Case study of a minibinder for an H-type lectin domain

The target was an H-type lectin domain-containing protein from Streptomyces sp. NA04227.

Target sequence: MADIRTVHGRVKADGSKANDKQHGFSVEKTATGTYKISFDDPFTIEPSVVATVYGTNADGSSQNTVHNAVVEDVGRSDVRIITGDYYGAKADRAFSFIAISGTYSRTPGPDGPV

Starting binder sequence: HESYLSSSEPLDEEIELTREMKRRAIAKLEEAEEEAAHHSSKHEEEAIANFWRQIDQLDQILDFLYEERRQQ

Predicted complex (target, then binder):
Amino acid sequence: MADIRTVHGRVKADGSKANDKQHGFSVEKTATGTYKISFDDPFTIEPSVVATVYGTNADGSSQNTVHNAVVEDVGRSDVRIITGDYYGAKADRAFSFIAISGTYSRTPGPDGPV
Amino acid sequence: HESYLSSSEPLDEEIELTREMKRRAIAKLEEAEEEAAHHSSKHEEEAIANFWRQIDQLDQILDFLYEERRQQ
């Protein structure tokens, strides 16, 4: 019942994996600042997913580095990550993510049927 | 290849990643709050709210991972 499963990694701004040691997922950059992460094996239930922008400008400069990532369309087999610049416009950014399957949030607030 | 925290190392990689993500999110939040103190805008306020949401989610994941490791 409390079986935990994680898929995690770091993705470059161009949609490639940050290194060849990362397993359990594939990535496709489908548009500017839009990435589809596909899990090699689907989760039993929809995972919790968090993504954070990683790093700085492509040239390594430390200027204005406040950028964001948004997680959308979470499913058992894939998830969409949207990255944006300081002003909220879509922009290609590197990011880290973790997808974790757990039941820790299912119990404390059961909803009644309508 | 360094050292594992224990012989089985359950969830150690996940915990370290989540902690790093939280540290980065806190640093970005602090940077965003400093900039907002100089020239606040709607975009800056939305970024701050998103970083707080990320930190809260990462804290919940950490609590879950620590509990799972402790029961190993």
């Amino acid at each position: 019942m409390a079986d935990i499963r994680t898929v995690h990694g770091r993705v470059k701004a161009d949609g490639s994996k940050a290194n060849d040691k990362q397993h359990g997922f594939s990535v496709e950059k489908t548009a500017t600042g839009t990435y589809k992460i596909s899990f090699d094996d689907p989760f039993t239930i929809e995972p919790s997913v968090v993504a954070t922008v990683y790093g700085t400008n492509a040239d390594g400069s430390s200027q204005n580095t406040v950028h964001n990532a948004v997680v959308e369309d979470v499913g058992r087999s894939d998830v969409r990550i949207i990255t944006g610049d300081y002003y909220g416009a879509k922009a290609d950014r590197a990011f880290s993510f973790i997808a974790i399957s757990g039941t820790y949030s299912r119990t404390p607030g059961p909803d009644g049927p309508v | 290849h360094e050292s594992y925290l224990s012989s089985s190392e359950p969830l150690d990689e996940e915990i370290e990643l989540t902690r790093e993500m939280k540290r980065r999110a806190i640093a970005k939040l602090e940077e965003a709050e400093e900039e907002a103190a100089h020239h606040s805008s709607k975009h800056e306020e939305e970024a701050i709210a998103n970083f707080w949401r990320q930190i809260d989610q990462l804290d919940q994941i950490l609590d879950f991972l620590y509990e799972e490791r402790r029961q190993q």

Every structure and outcome below was computed, and none was measured.

1. The first candidate carried E13F and M21F in helix 1 and F51T in helix 2. E13 had touched the target's H8, M21 its strand residues V50, A51, S96, F97 and I98, and F51 its V66 and N68. The candidate was inferior by the score, so the starting design remained the parent. F13 still met H8, but F21 lost V50 and A51, and T51 made no lasting contact. Reduced packing at two sites probably explained the decline.

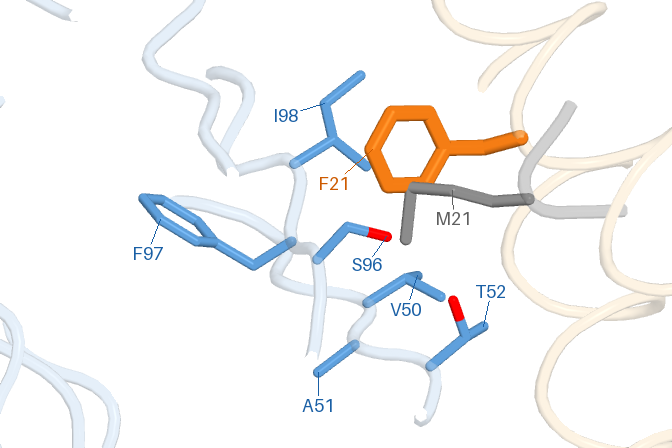
M21F beside target V50, A51, T52 and S96 to I98, with the old side chain gray, the new one orange and target residues blue. In every panel, a dashed line is a polar contact in that particular model; some don't hold up in repeat predictions, and the text doesn't count them.

2. L5N altered a loop residue without stable contacts, while K28L replaced a helix 1 lysine that lay against target V53 and hydrogen-bonded to the T65 backbone. The pair was predicted to boost binding and was kept. N5 made no lasting contact, and L28 only grazed target T52, V53 and T65 to H67. The contacts offered no clear reason for the gain.

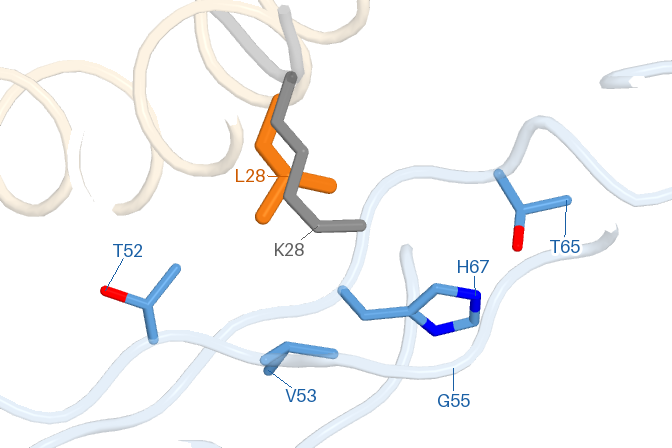
K28L near target T52, V53, G55, T65 and H67.

3. M21A shortened the methionine spanning target V50 to T52 and S96 to I98, and L65F enlarged a helix 2 leucine resting on target I100. This was a far poorer predicted binder and was dropped. No reliable bound arrangement emerged. Alanine may have left a cavity, or phenylalanine may have crowded I100.

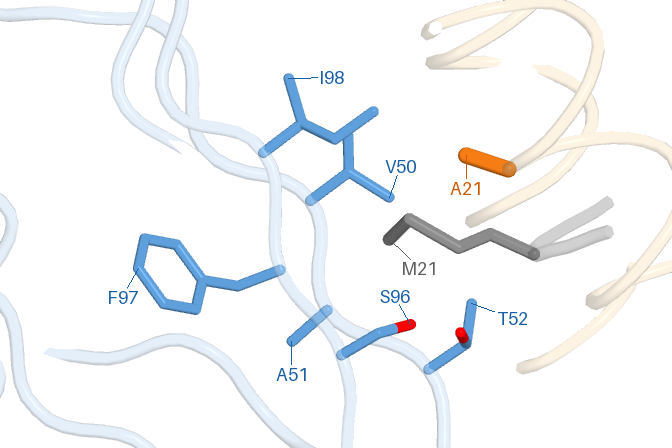
M21A among target V50, A51, T52 and S96 to I98.

4. Next came E20R, R24N and I61E. In helix 1, E20 had brushed target Y54, while R24 had touched T52 and hydrogen-bonded to the V53 backbone. I61, in helix 2, had covered target I98 and I100. The candidate was expected to be a much weaker binder, and the parent stood. Its placement was uncertain, but burying a carboxylate against two isoleucines was a plausible cost.

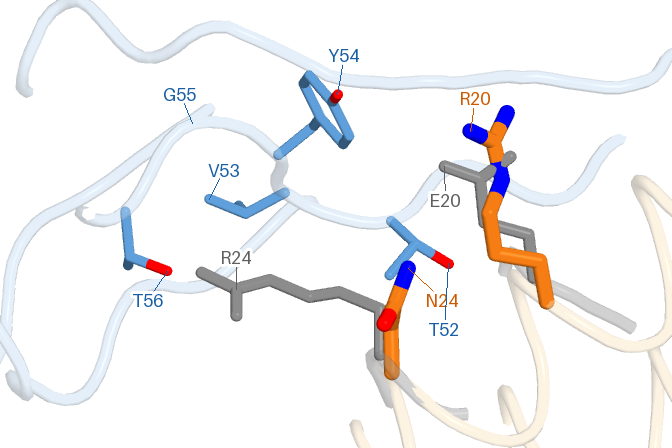
R24N and E20R, superimposed on the parent's pose, near target T52 to T56.

5. E20S, E35V, F51W and F64Y were combined. E20 had skimmed target Y54, and E35 in helix 1 had hydrogen-bonded to Y86. F51 had lain on target V66 and N68, and F64 in helix 2 on I4, I100, G102 and T103. By the score the combination was far inferior, and it was discarded. The model could not place it confidently. The larger aromatic groups may have fitted poorly, although no single cause was isolated.

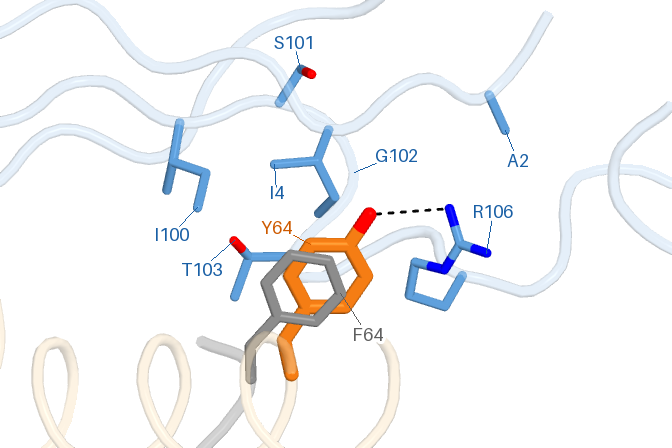
F64Y near target A2, I4, I100 to T103 and R106.

6. This candidate introduced E13A, E20D and E31R in helix 1 and A47H in helix 2. E13 had no persistent partner, while E20 had lightly touched target Y54, E31 target N64 to V66, and A47 target N68. A better predicted binder resulted and became the parent. H47 packed against target V66, N68 and Y86, hydrogen-bonding to N68 and the backbones of D85 and Y86. R31 reached target N64, while A13 and D20 changed little. The imidazole, offering both a flat face and polar atoms, seemed the likeliest contributor.

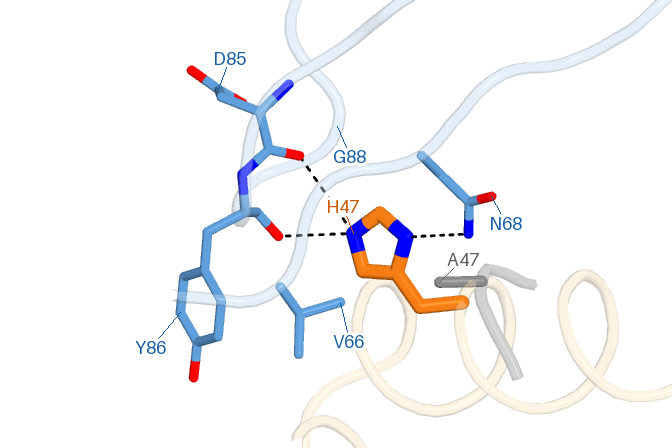
A47H beside target V66, N68, D85, Y86 and G88.

7. M21I was paired with A25N, both in helix 1. M21 had spanned target V50 to T52 and S96 to I98, and A25 had just reached T52. The replacements were predicted to diminish binding sharply and were not retained. I21 met only target I98. N25 hydrogen-bonded to target T52, but the binder's Q54 lost its bonds to T52, N68 and A69. Branched isoleucine apparently lacked methionine's reach, and asparagine may have displaced Q54.

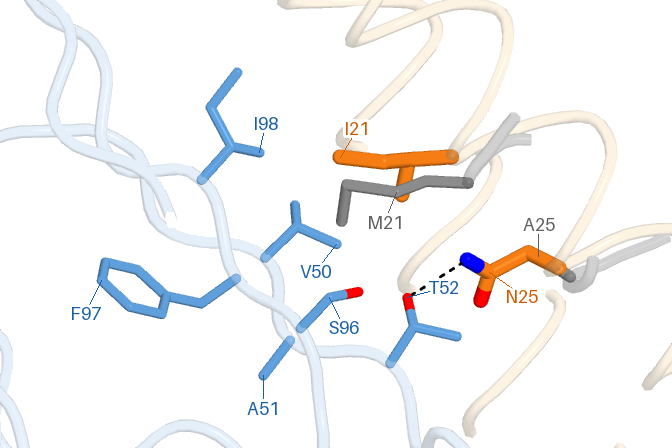
M21I and A25N near target V50, A51, T52 and S96 to I98.

8. R24S, E44Q, Q54A and E68D were made together. R24 had touched target T52 and Y54. In helix 2, E44 had hydrogen-bonded to target Y86, Q54 to T52, N68 and the backbones of A51 and A69, and E68 had rested on I4. The candidate proved far inferior by the score and was set aside. No dependable complex was predicted. Removing the Q54 amide may have mattered most, since alanine could not satisfy its polar partners.

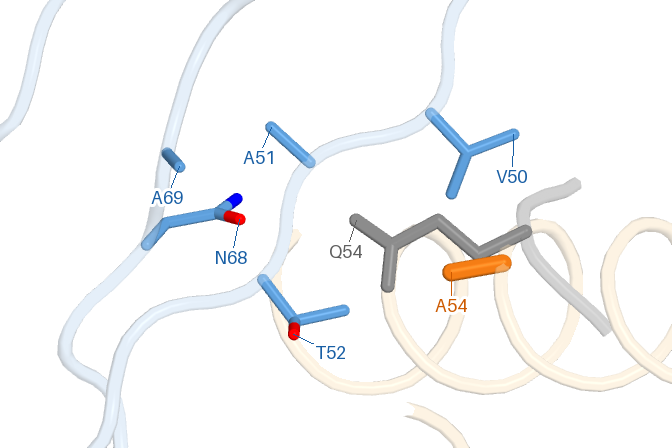
Q54A beside target V50, A51, T52, N68 and A69.

9. The replacements here were D20G, L28E, L58Y and Q60L. D20 had grazed target Y54, and L28 target T52, V53, V66 and H67. In helix 2, L58 had sat on target V50, and Q60 had no regular partner. A much weaker binder was expected, so the parent was unchanged. The binding geometry was unresolved. Glycine in a helix, an acid near valines and a bulky ring over V50 were all possible liabilities.

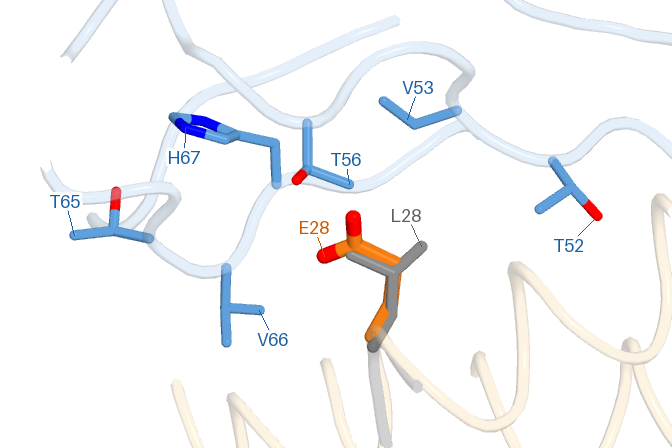
L28E, superimposed on the parent's pose, near target T52, V53, T56 and T65 to H67.

10. E14R, E35M, L65A and E67S followed. E14, in helix 1, had hydrogen-bonded to target T6 and touched H8, and L65 had covered I100. E35 and E67 had only brushed target Y86 and R106, respectively. The set was predicted to diminish binding greatly and was abandoned. M35 gained packing on target V66 and Y86, but R14 merely touched T6, and A65 and S67 had no stable contacts. The binder's F64 also left I100. Losing the T6 bond and exposing I100 probably outweighed the gains.

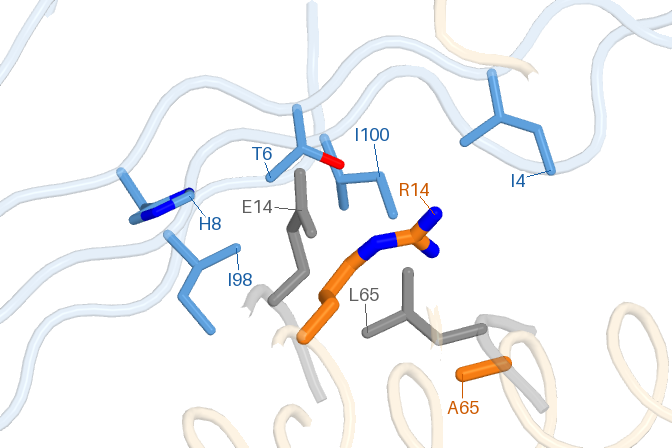
E14R and L65A near target I4, T6, H8, I98 and I100.

11. E44L replaced a glutamate hydrogen-bonded to target Y86, and F51Y added a hydroxyl to the ring lying on target V66 and N68. This candidate was expected to be a stronger binder and became the parent. L44 packed against target V66 and Y86, while Y51 kept the ring's contacts and hydrogen-bonded to the H67 backbone. Either the added nonpolar contact or the new bond could have helped.

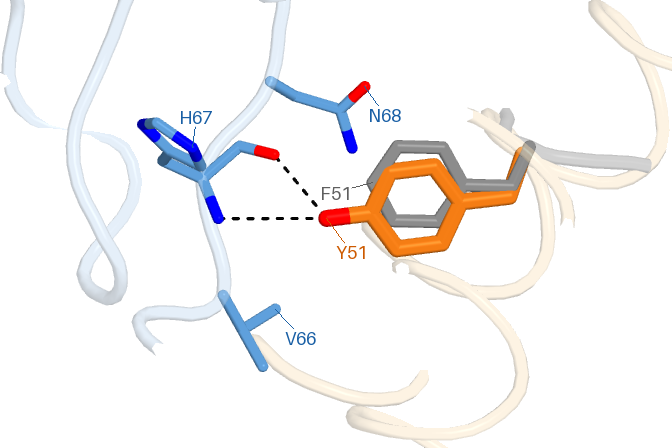
F51Y beside target V66, H67 and N68.

12. H39I, Q57I and F64Q came next. The loop residue H39 had skimmed target Y86, Q57 in helix 2 had touched V50, and F64 had covered I4, I100 and T103. Predicted binding was about the same, and the parent stayed. I39 lost contact, I57 kept V50, and Q64 only grazed target I4, I100 and G102. The F64 ring seemed dispensable here, unless other changes, such as a new bond from binder S41 to target Y86, compensated.

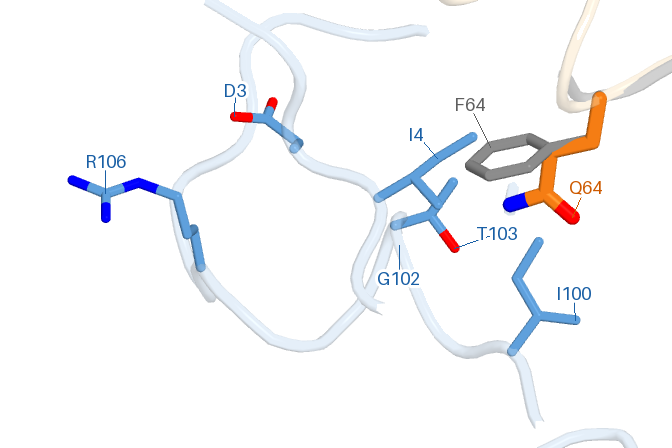
F64Q near target D3, I4, I100, G102, T103 and R106.

13. L28W enlarged a leucine in slight contact with target V53, T65 and H67, and E35D shortened a glutamate lying on Y86. The candidate was comparable by the score and was not adopted. W28 packed against target V53, V66 and H67, whereas D35 only brushed V66 and Y86. The site accommodated an indole, but any benefit may have been offset at position 35.

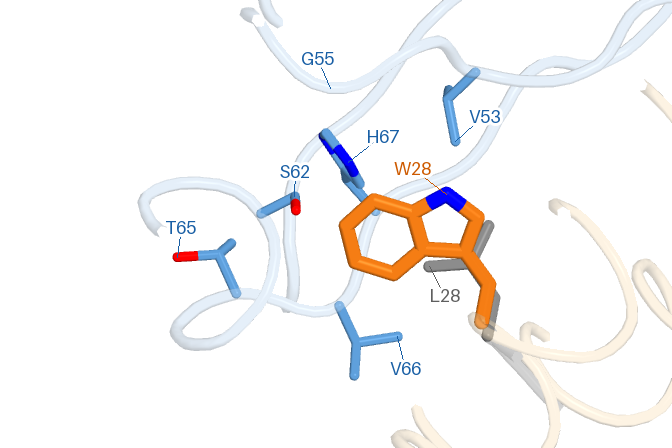
L28W near target V53, G55, S62 and T65 to H67.

14. E14Q, A32Y and L44F were tried together. E14 had hydrogen-bonded to target T6 and touched H8, A32 in helix 1 had met V66, and L44 had met V66 and Y86. The result was a much poorer predicted binder and was rejected. The binder shifted on the target, Q14 lost the T6 bond, and F44 kept only Y86. Y32 bonded to the target's H67 backbone, but binder H47 lost V66 and H67. The added rings probably crowded this loop.

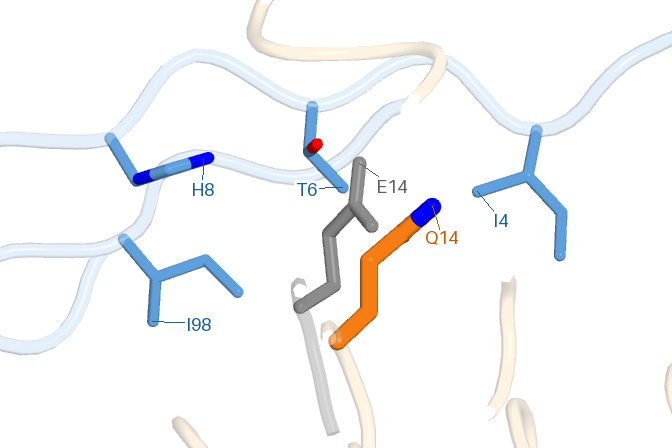
E14Q near target I4, T6, H8 and I98.

15. This candidate bore A13E, R31K and H47L. A13 had lacked a steady partner, R31 had touched target N64 and V66, and H47 had hydrogen-bonded to N68 and the D85 and Y86 backbones. It was expected to be a weaker binder, and the parent was retained. E13 and K31 made only glancing contacts, and L47 packed on target V66 and N68 without hydrogen bonds. This suggested that position 47 needed polarity as well as bulk.

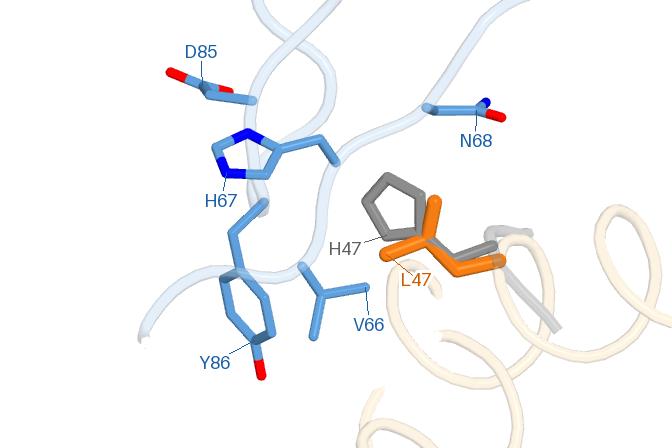
H47L beside target V66 to N68, D85 and Y86.

16. E35Q neutralized a glutamate resting on target Y86, and E68K reversed the charge of one resting on I4. Predicted binding hardly changed, leaving the parent in place. Q35 skimmed target Q63, V66 and Y86, and K68 still touched I4. Neither negative charge appeared essential.

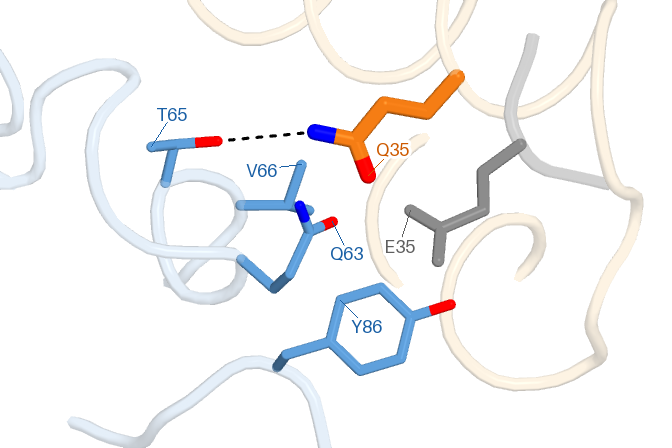
E35Q near target Q63, T65, V66 and Y86.

17. E2P in the opening loop accompanied R24T and A27D in helix 1. E2 and A27 had no lasting contacts, while R24 had packed on and hydrogen-bonded to target Y54. The candidate was superior by the score, and all three replacements were kept. P2 and D27 had no stable partners, and T24 only grazed target V53. Binder E14 gained packing on target I98, and L28 on H67. Slightly better seating was possible, but the contacts did not clearly explain the gain.

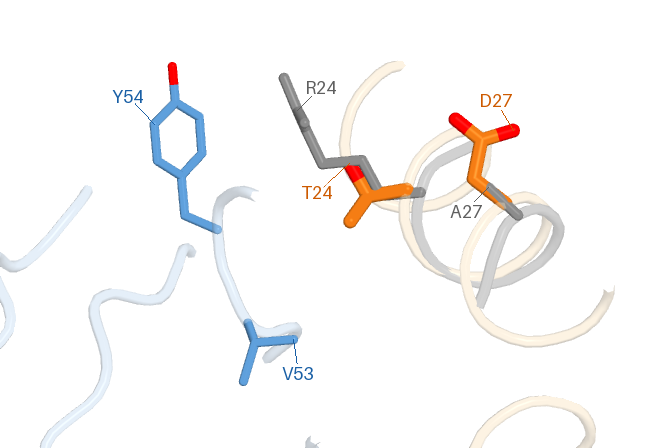
R24T and A27D near target V53 and Y54.

Candidate 17 was the best design overall, far superior to the start by the score and with a confidently predicted interface. It carried E2P, L5N, E13A, E20D, R24T, A27D, K28L, E31R, E44L, A47H and F51Y.

Final binder sequence: HPSYNSSSEPLDAEIELTRDMKRTAIDLLERAEEEAAHHSSKHLEEHIANYWRQIDQLDQILDFLYEERRQQ

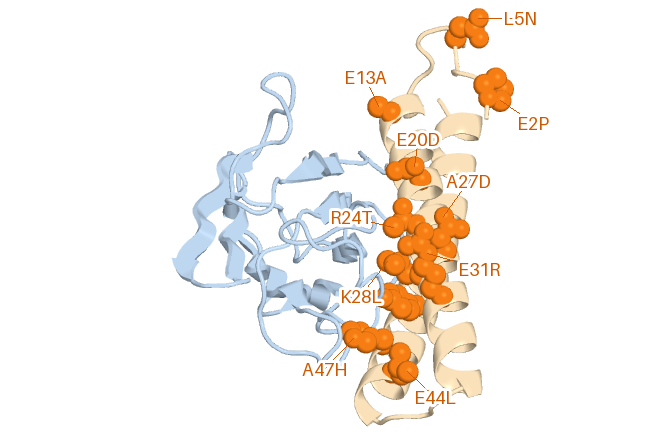
The final complex, with the target pale blue, the binder pale orange and side chains differing from the start as orange spheres.

Because replacements always came in groups, preferences at single positions remained inferences. On the target's strands, the predictions favored flexible, nonpolar side chains: binder M21 across V50 to T52 and S96 to I98, with L58, I61 and L65 covering V50, I98 and I100. They also favored an acid at binder position 14, hydrogen-bonded to target T6.

Around target V66 to A69, D85 and Y86, the predictions favored packing combined with hydrogen bonds, many to the backbone. Binder H47, N50, Y51 and Q54 supplied these bonds, with A32 and L44 packing alongside. Position 28 accepted leucine or tryptophan, while positions 24, 35, 64 and 68 tolerated some variation.

The changes to avoid, by these predictions, were short, branched or aromatic substitutes for M21, a charge at 61, resizing L65, added rings at both 32 and 44, and loss of the hydrogen bonds made by E14, H47 or Q54.